# Side-chain replacements in a minibinder against a ubiquitin Mut7-C domain-containing protein

The target is a ubiquitin Mut7-C domain-containing protein from Thermosediminibacteraceae, and the sequence used here may represent a single domain of it. The site is a face formed by β-strands, together with the adjoining loops and the C-terminal tail. Every statement about binding below rests on computed structures and outcomes, with no experimental measurement behind it.

Target sequence: MTKFIGHGMLEIYSKELHIAGEEKLSNVVRFLNIPENLQEHIVFIKGGKTLNDDDLIKDEDEVHFYIVPFGG

Starting binder sequence: SELKDRLLEAIDSAESEEELVEGMKEVLREYVEENLSPFKRMFLLYIISDASEPEEVLSIASVVFMVGGIKGYEEDMERIRERFDEILRRIRSQ

Backbone model:
């Protein structure tokens, strides 16, 4: 199972998913049921590396995600 | 960057997972308190405080670099991740 661990207010969207082979992050994120307006402010991180939409997620990965207060 | 150097120092000094976590959290907390706006500080200090696992602290470091607007943070985080992995592996093999 791939672990998606939300932090802070995102904790309720934490979920374990089965991924056969590899999948793009963008394809997997929609299964987390996160409201679209929140997704614009979320950063996904695996092993300390910020993930982009095209980065591949596989089974047994541990992905952390955070609301990030950008802007100024 | 100075944040990178301080994090690497904390990582290099750690002799246990607890020391690794707490050492990195202290560096991150100090940076956030000294450099970021009250709104950003409130969010980041909460997540830093709540972190207890090495992988969580590594993830939070990435967030702090990003929110802090540190140019070249991806290269900095790569160095930190490499050293973090090395030290954590050593600790877990003891």
């Amino acid at each position: 199972m791939t672990k998606f661990i939300g932090h802070g207010m995102l904790e309720i969207y934490s979920k374990e998913l089965h991924i056969a082979g590899e999948e793009k992050l963008s394809n997997v994120v929609r299964f987390l049921n996160i409201p679209e307006n929140l997704q614009e402010h979320i950063v996904f991180i695996k092993g300390g590396k910020t993930l982009n939409d095209d980065d591949l997620i596989k089974d047994e990965d541990e992905v952390h995600f955070y609301i990030v207060p950008f802007g100024g | 960057s100075e944040l990178k150097d301080r994090l690497l120092e904390a990582i290099d000094s750690a002799e246990s997972e607890e020391e690794l976590v707490e050492g990195m959290k202290e560096v991150l907390r100090e940076y956030v308190e000294e450099n970021l706006s009250p709104f950003k500080r409130m969010f980041l200090l909460y997540i830093i405080s709540d972190a207890s696992e090495p992988e969580e602290v590594l993830s939070i470091a990435s967030v702090v670099f990003m929110v802090g607007g540190i140019k070249g943070y991806e290269e900095d985080m790569e160095r930190i991740r490499e050293r973090f992995d090395e030290i954590l592996r050593r600790i877990r093999s003891q």

The target's strands present Val43, Ile45, His64 and Tyr66. Around them lie a loop carrying His7 and Gly8, a turn running from Gly47 to Thr50, and a tail that includes Pro69 and Phe70. The binder is a helical protein of 94 residues. Its helix 4 lies across the strands, helix 3 meets target Tyr66 and the tail, and helix 5 reaches the turn. Each variant is made from the running best and compared with it, beginning with the starting design.

## The strand face

The first variant changes binder isoleucine 47 to valine, in helix 3, and the modelled interface stays about the same. Both side chains rest against target Tyr66, and binder Tyr46 gains a contact with target Gly8. Valine keeps the branched, nonpolar character of isoleucine, which apparently suffices here. The replacement is not carried forward.

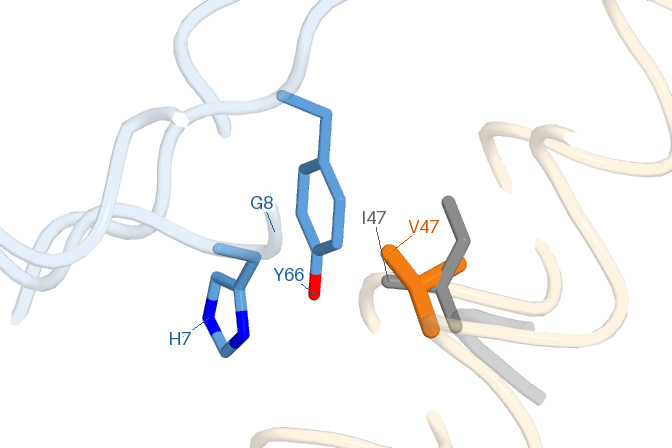
Binder isoleucine 47 to valine beside target His7, Gly8 and Tyr66, with the old side chain in gray, the new one in orange and target residues in blue. In every panel, a dashed line is a polar contact in that particular model; the text goes by what most predictions agree on, which may be fewer bonds.

With methionine 66 to asparagine, in binder helix 4, the modelled interface deteriorates. Met66 lies against target Val43, Thr50 and Phe70, whereas the variant cannot be placed reliably, so its contacts are unknown. A short polar amide may be a poor substitute for a long side chain that reaches nonpolar surface, although no dependable structure supports this reading. Met66 stays.

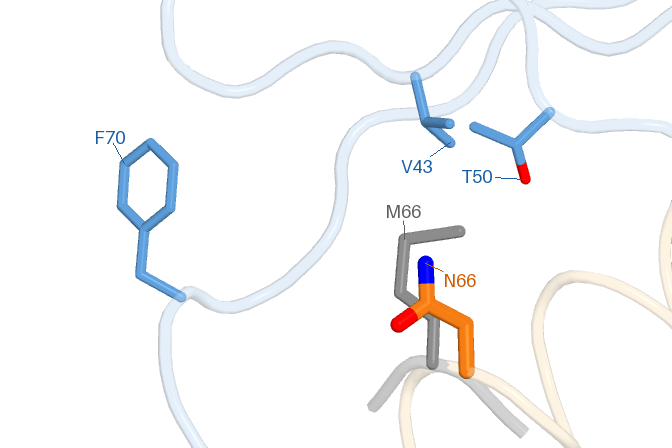
Binder methionine 66 to asparagine, with target Val43, Thr50 and Phe70.

Changing serine 62 to valine, also in binder helix 4, improves the modelled interface greatly. Ser62 forms a hydrogen bond to target Thr50, which Val62 gives up in exchange for packing against target Ile45 and Gly48. Elsewhere, binder Met66 reaches target Gly72, and binder Phe39 draws away from target Pro69. The likely explanation is that covering nonpolar surface is worth more here than a hydrogen bond that water could also supply. This variant becomes the running best.

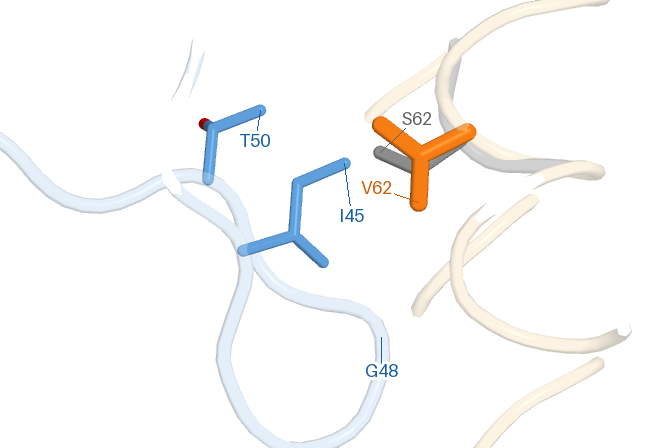
Binder serine 62 to valine, with target Ile45, Gly48 and Thr50.

## The target's tail and the binder's periphery

The next variant takes binder methionine 66 to arginine, and the modelled interface deteriorates. Arg66 keeps the methionine's contacts with target Val43 and Gly72 and adds a hydrogen bond to the Gly72 backbone. These contacts do not explain the decline, but they show that an added hydrogen bond is no guarantee of a gain. The running best keeps Met66.

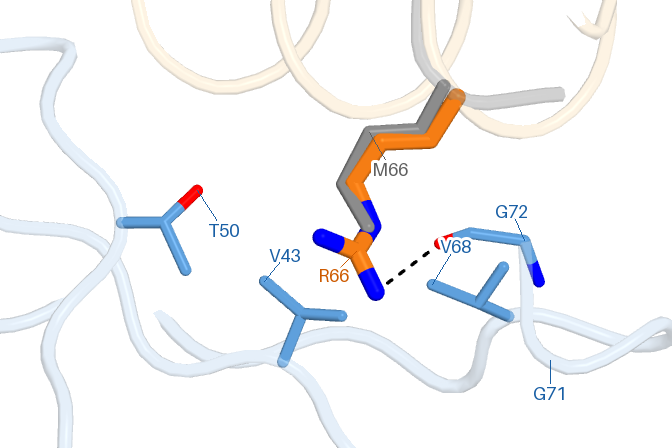
Binder methionine 66 to arginine, with target Val43, Thr50, Val68, Gly71 and Gly72.

Phenylalanine 39 to leucine, in binder helix 3, leaves the modelled interface essentially unchanged. In the running best, Phe39 only grazes target Pro69, while Leu39 settles against the neighbouring Phe70. Moving a nonpolar contact along the tail brings no evident benefit in this variant, and Phe39 is retained.

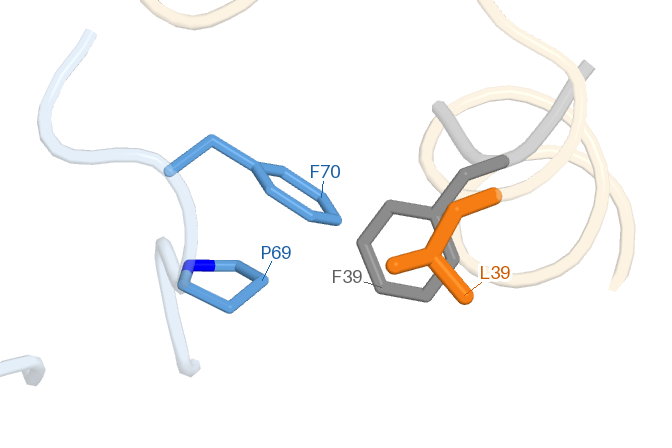
Binder phenylalanine 39 to leucine, with target Pro69 and Phe70.

In binder helix 5, the replacement of isoleucine 87 to valine makes no appreciable difference to the modelled interface. Neither residue maintains contact with the target, so a small change between similar side chains plausibly goes unfelt at the site. The running best stands.

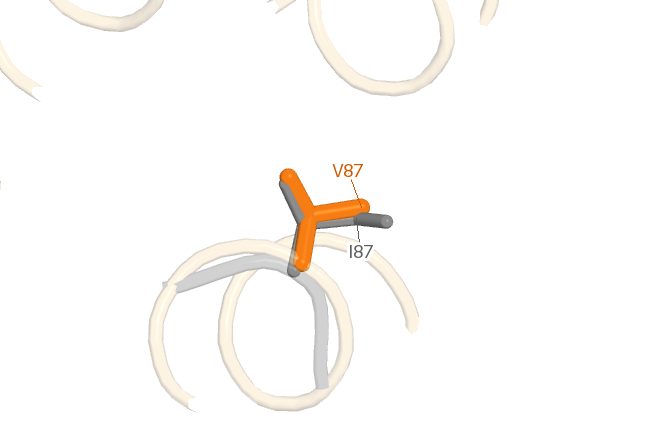
Binder isoleucine 87 to valine, with no target residue near enough to be drawn.

## The His7 loop and the glycine turn

When binder helix 4 carries glutamate 56 to glutamine, the modelled interface deteriorates. Glu56 sits against target His7, whereas Gln56 makes only glancing contact with target His7, His64 and Tyr66. At the target's tail, binder Lys40 loses Phe70, and binder Met66 shifts from Gly72 to Phe70. Because glutamine is nearly the same size as glutamate, the result suggests that the negative charge helps beside the histidine. Glu56 is kept.

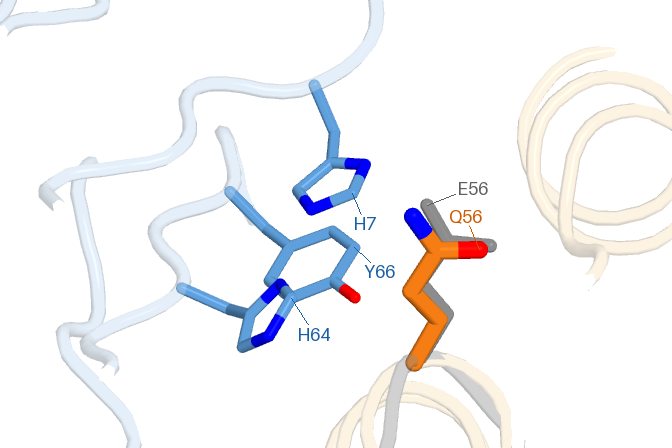
Binder glutamate 56 to glutamine, with target His7, His64 and Tyr66.

Two binder replacements come together next, isoleucine 47 to alanine in helix 3 and leucine 58 to phenylalanine in helix 4, and the modelled interface deteriorates. Ala47 still meets target Tyr66, but Phe58 touches only Gly48 of the target's turn, where Leu58 covers Gly47 as well. Binder Ser59 loses target Ile45, and binder Met66 loses target Gly72. Along helix 3, Lys40 moves from target Phe70 to Pro69, Phe39 regains target Pro69, and Tyr46 meets target Gly8. A rigid ring may fit the turn less well, or alanine may be too small, but the effects cannot be separated. Neither replacement is kept.

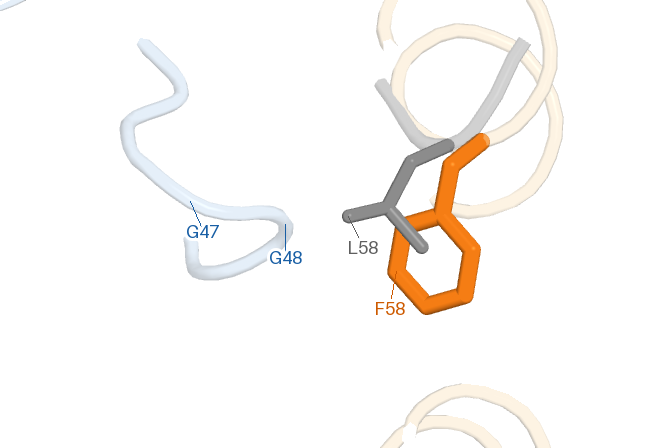
Binder leucine 58 to phenylalanine, with target Gly47 and Gly48.

Phenylalanine 43 to leucine in binder helix 3, combined with serine 59 to aspartate in helix 4, makes the modelled interface deteriorate sharply. Leu43 preserves the contact with target Pro69. Ser59 nestles among target Ile45, His64 and Tyr66, while Asp59 keeps Ile45 and Tyr66, leaves His64 and forms a hydrogen bond to the backbone of target Gly48. Binder Val67 gains target Pro69, and binder Glu56 loses target His7. Stripping water from a carboxylate in such nonpolar surroundings is a plausible cost, although the loss of the aromatic ring at position 43 may contribute. Both replacements are discarded.

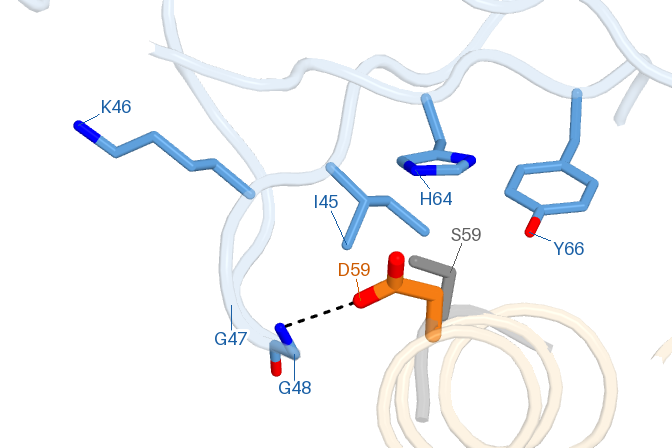
Binder serine 59 to aspartate, with target Ile45, Lys46, Gly47, Gly48, His64 and Tyr66.

After the change of methionine 77 to arginine in binder helix 5, the modelled interface deteriorates. Met77 only brushes target Gly48 in the running best, and Arg77 is similarly loose against target Gly48 and Thr50. Binder Phe39 regains target Pro69. These small differences offer no clear cause for the outcome, and Met77 remains.

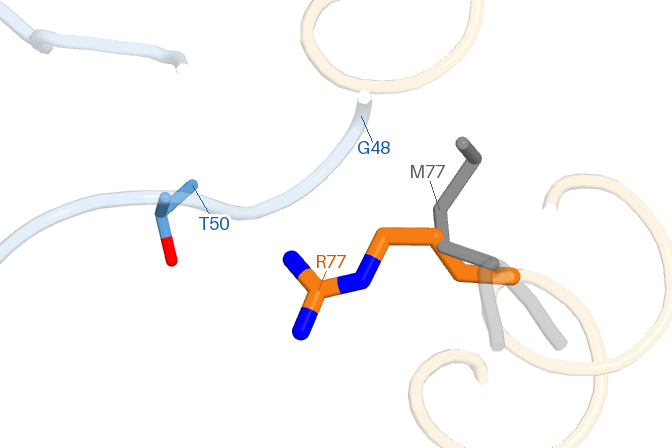
Binder methionine 77 to arginine, with target Gly48 and Thr50.

Another variant pairs leucine 58 to glutamate in binder helix 4 with arginine 81 to glutamine in helix 5. The modelled interface deteriorates. Glu58 lies over target Gly47 and Gly48, as leucine does. Arg81 runs along target Gly47, Gly48 and Lys49, whereas Gln81 loses Gly48 and forms a hydrogen bond to the Gly47 backbone. The exposed backbone of the turn may suit a nonpolar neighbour better than a carboxylate, but neither replacement is tested alone. The running best is unchanged.

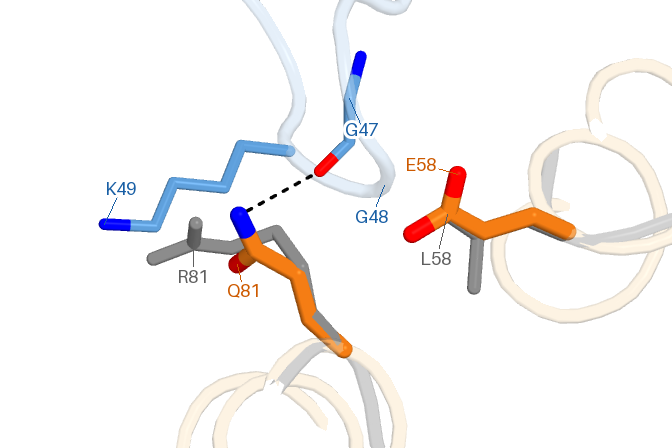
Binder arginine 81 to glutamine and leucine 58 to glutamate, with target Gly47, Gly48 and Lys49.

## The flanks of the strand face

With phenylalanine 39 to methionine in binder helix 3 and arginine 81 to alanine in helix 5, the modelled interface improves. Met39 rests on target Phe70, replacing the faint contact of Phe39 with target Pro69, and binder Phe43 and Val67 also close around Phe70. Ala81 gives up the arginine's packing along the target's turn and merely skims Gly47. The gain could come from the nonpolar cluster around Phe70, from removing a positive charge beside target Lys49, or from both. Contact between position 39 and Phe70 seems insufficient by itself, since Leu39 makes it without benefit. Both replacements enter the running best.

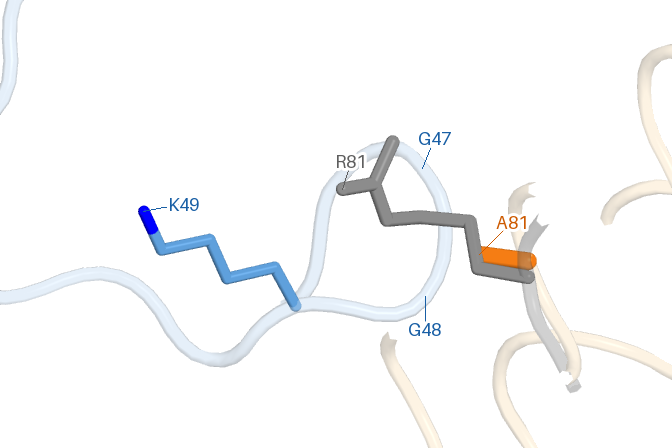
Binder arginine 81 to alanine, with target Gly47, Gly48 and Lys49.

On changing binder phenylalanine 43 to tyrosine, the modelled interface holds about level. Phe43 touches target Pro69 and Phe70. Tyr43 keeps Pro69, trades Phe70 for target Ile67 and forms a hydrogen bond to the Ile67 backbone. The new interactions may roughly offset the lost aromatic contact, and the running best keeps Phe43.

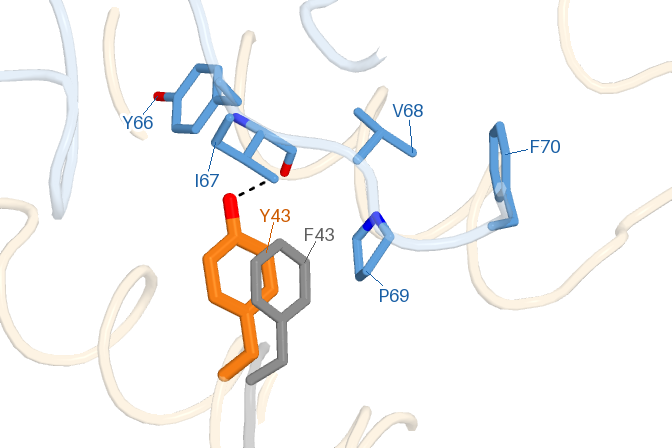
Binder phenylalanine 43 to tyrosine, with target Tyr66, Ile67, Val68, Pro69 and Phe70.

## Helix 4 across the strands

Isoleucine 60 to alanine, in binder helix 4, improves the modelled interface. Ile60 presses against target Tyr66, which Ala60 scarcely reaches, and a hydrogen bond appears between binder Asp50 and target His7. One interpretation is that removing bulk lets the binder settle differently around the tyrosine and brings helix 3 within reach of the histidine. A residue can thus be in contact with the target without being the most favorable choice for its position. Ala60 joins the running best.

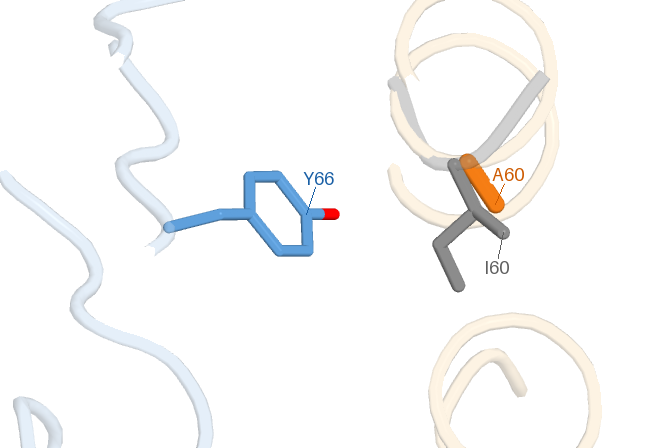
Binder isoleucine 60 to alanine, with target Tyr66.

Binder glutamate 56 to aspartate leaves the modelled interface much as it is. Both acidic side chains lie against target His7. Taken with the glutamine variant, this suggests that charge matters more than length at this position. The replacement is not adopted.

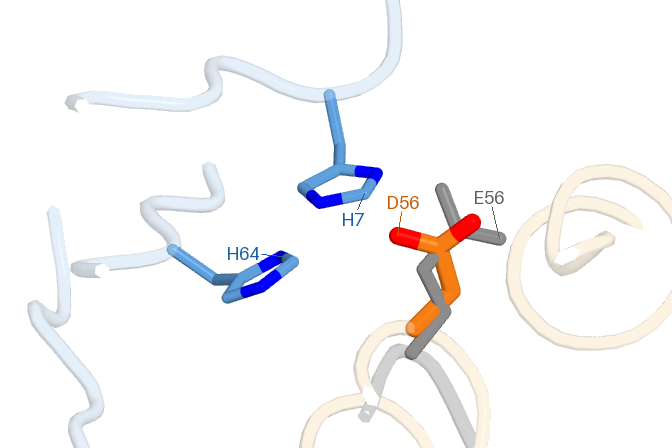
Binder glutamate 56 to aspartate, with target His7 and His64.

With binder serine 59 to threonine, the modelled interface deteriorates. Thr59 retains the serine's contacts with target Ile45, His64 and Tyr66 and adds a hydrogen bond to Tyr66, so the contacts alone do not account for the result. The extra methyl group may crowd a closely fitted position, which would also be consistent with the variant containing Asp59. Ser59 stays.

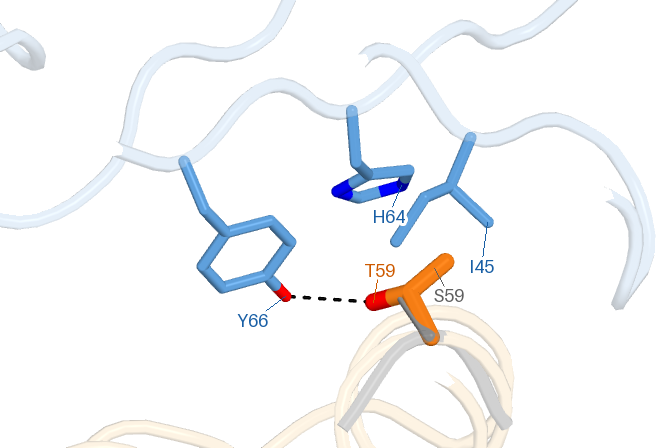
Binder serine 59 to threonine, with target Ile45, His64 and Tyr66.

Combining glutamate 56 to aspartate with methionine 66 to arginine, both in binder helix 4, produces little change in the modelled interface. Asp56 keeps the contact with target His7, and Arg66 lies against target Val43 as Met66 does. The earlier setback with Arg66 does not recur, so its effect appears to depend on the surrounding sequence, either Asp56 or the replacements adopted since. Neither replacement is carried forward.

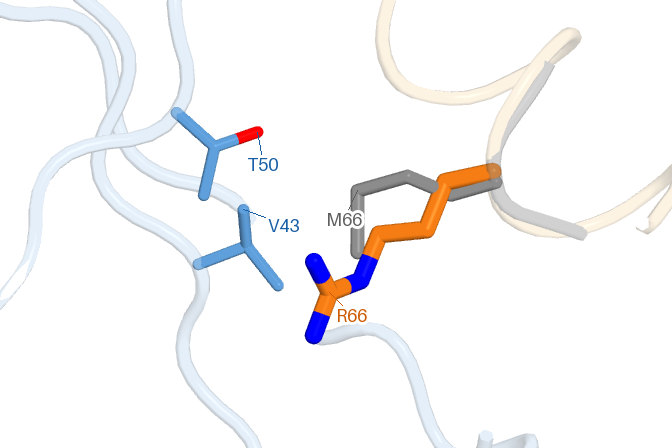
Binder methionine 66 to arginine, with target Val43 and Thr50.

## The interface as a whole

The best design overall carries serine 62 to valine, phenylalanine 39 to methionine, arginine 81 to alanine and isoleucine 60 to alanine. Its modelled interface is greatly improved over that of the starting design and is predicted with confidence.

Final binder sequence: SELKDRLLEAIDSAESEEELVEGMKEVLREYVEENLSPMKRMFLLYIISDASEPEEVLSAAVVVFMVGGIKGYEEDMERIAERFDEILRRIRSQ

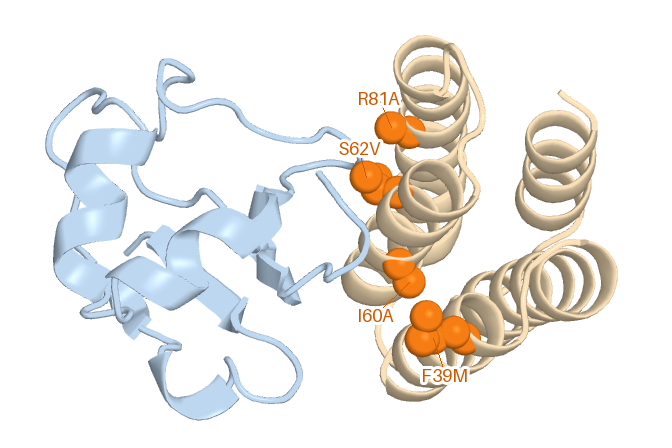
The whole final complex, with the target in pale blue, the binder in pale orange and the side chains that differ from the starting design as orange spheres.

The predictions favor a binder whose helix 4 fits closely against the strands. Valine at position 62, against target Ile45 and Gly48, gives the clearest gain from a single replacement. Small residues are preferred nearby, with serine at 59 among target Ile45, His64 and Tyr66, and alanine at 60. Binder Val63 and Ile47 cover target Tyr66, and valine serves about equally at 47. Position 66 appears to suit a long side chain reaching target Val43, with methionine more dependable than arginine.

Around this centre, the predictions favor an acidic residue at binder position 56 beside target His7, which also forms a hydrogen bond with binder Asp50. Nonpolar Leu58 and Met77 cover the target's glycine turn. Binder Met39, Lys40, Phe43 and Val67 surround target Phe70, although the benefit of Met39 is seen only together with Ala81. Binder Glu55 remains close to the like-charged target Glu62, a possible repulsion that no variant tests.

The same predictions argue against enlarging binder position 59, neutralizing position 56, and placing asparagine at 66 or arginine at 77. Carboxylates at 58 or 59 and an aromatic ring at 58 are also suspect, though the evidence comes only from paired replacements. Across this site, the computed outcomes tend to favor well-fitted nonpolar packing, and an added hydrogen bond alone is a poor guide to improvement.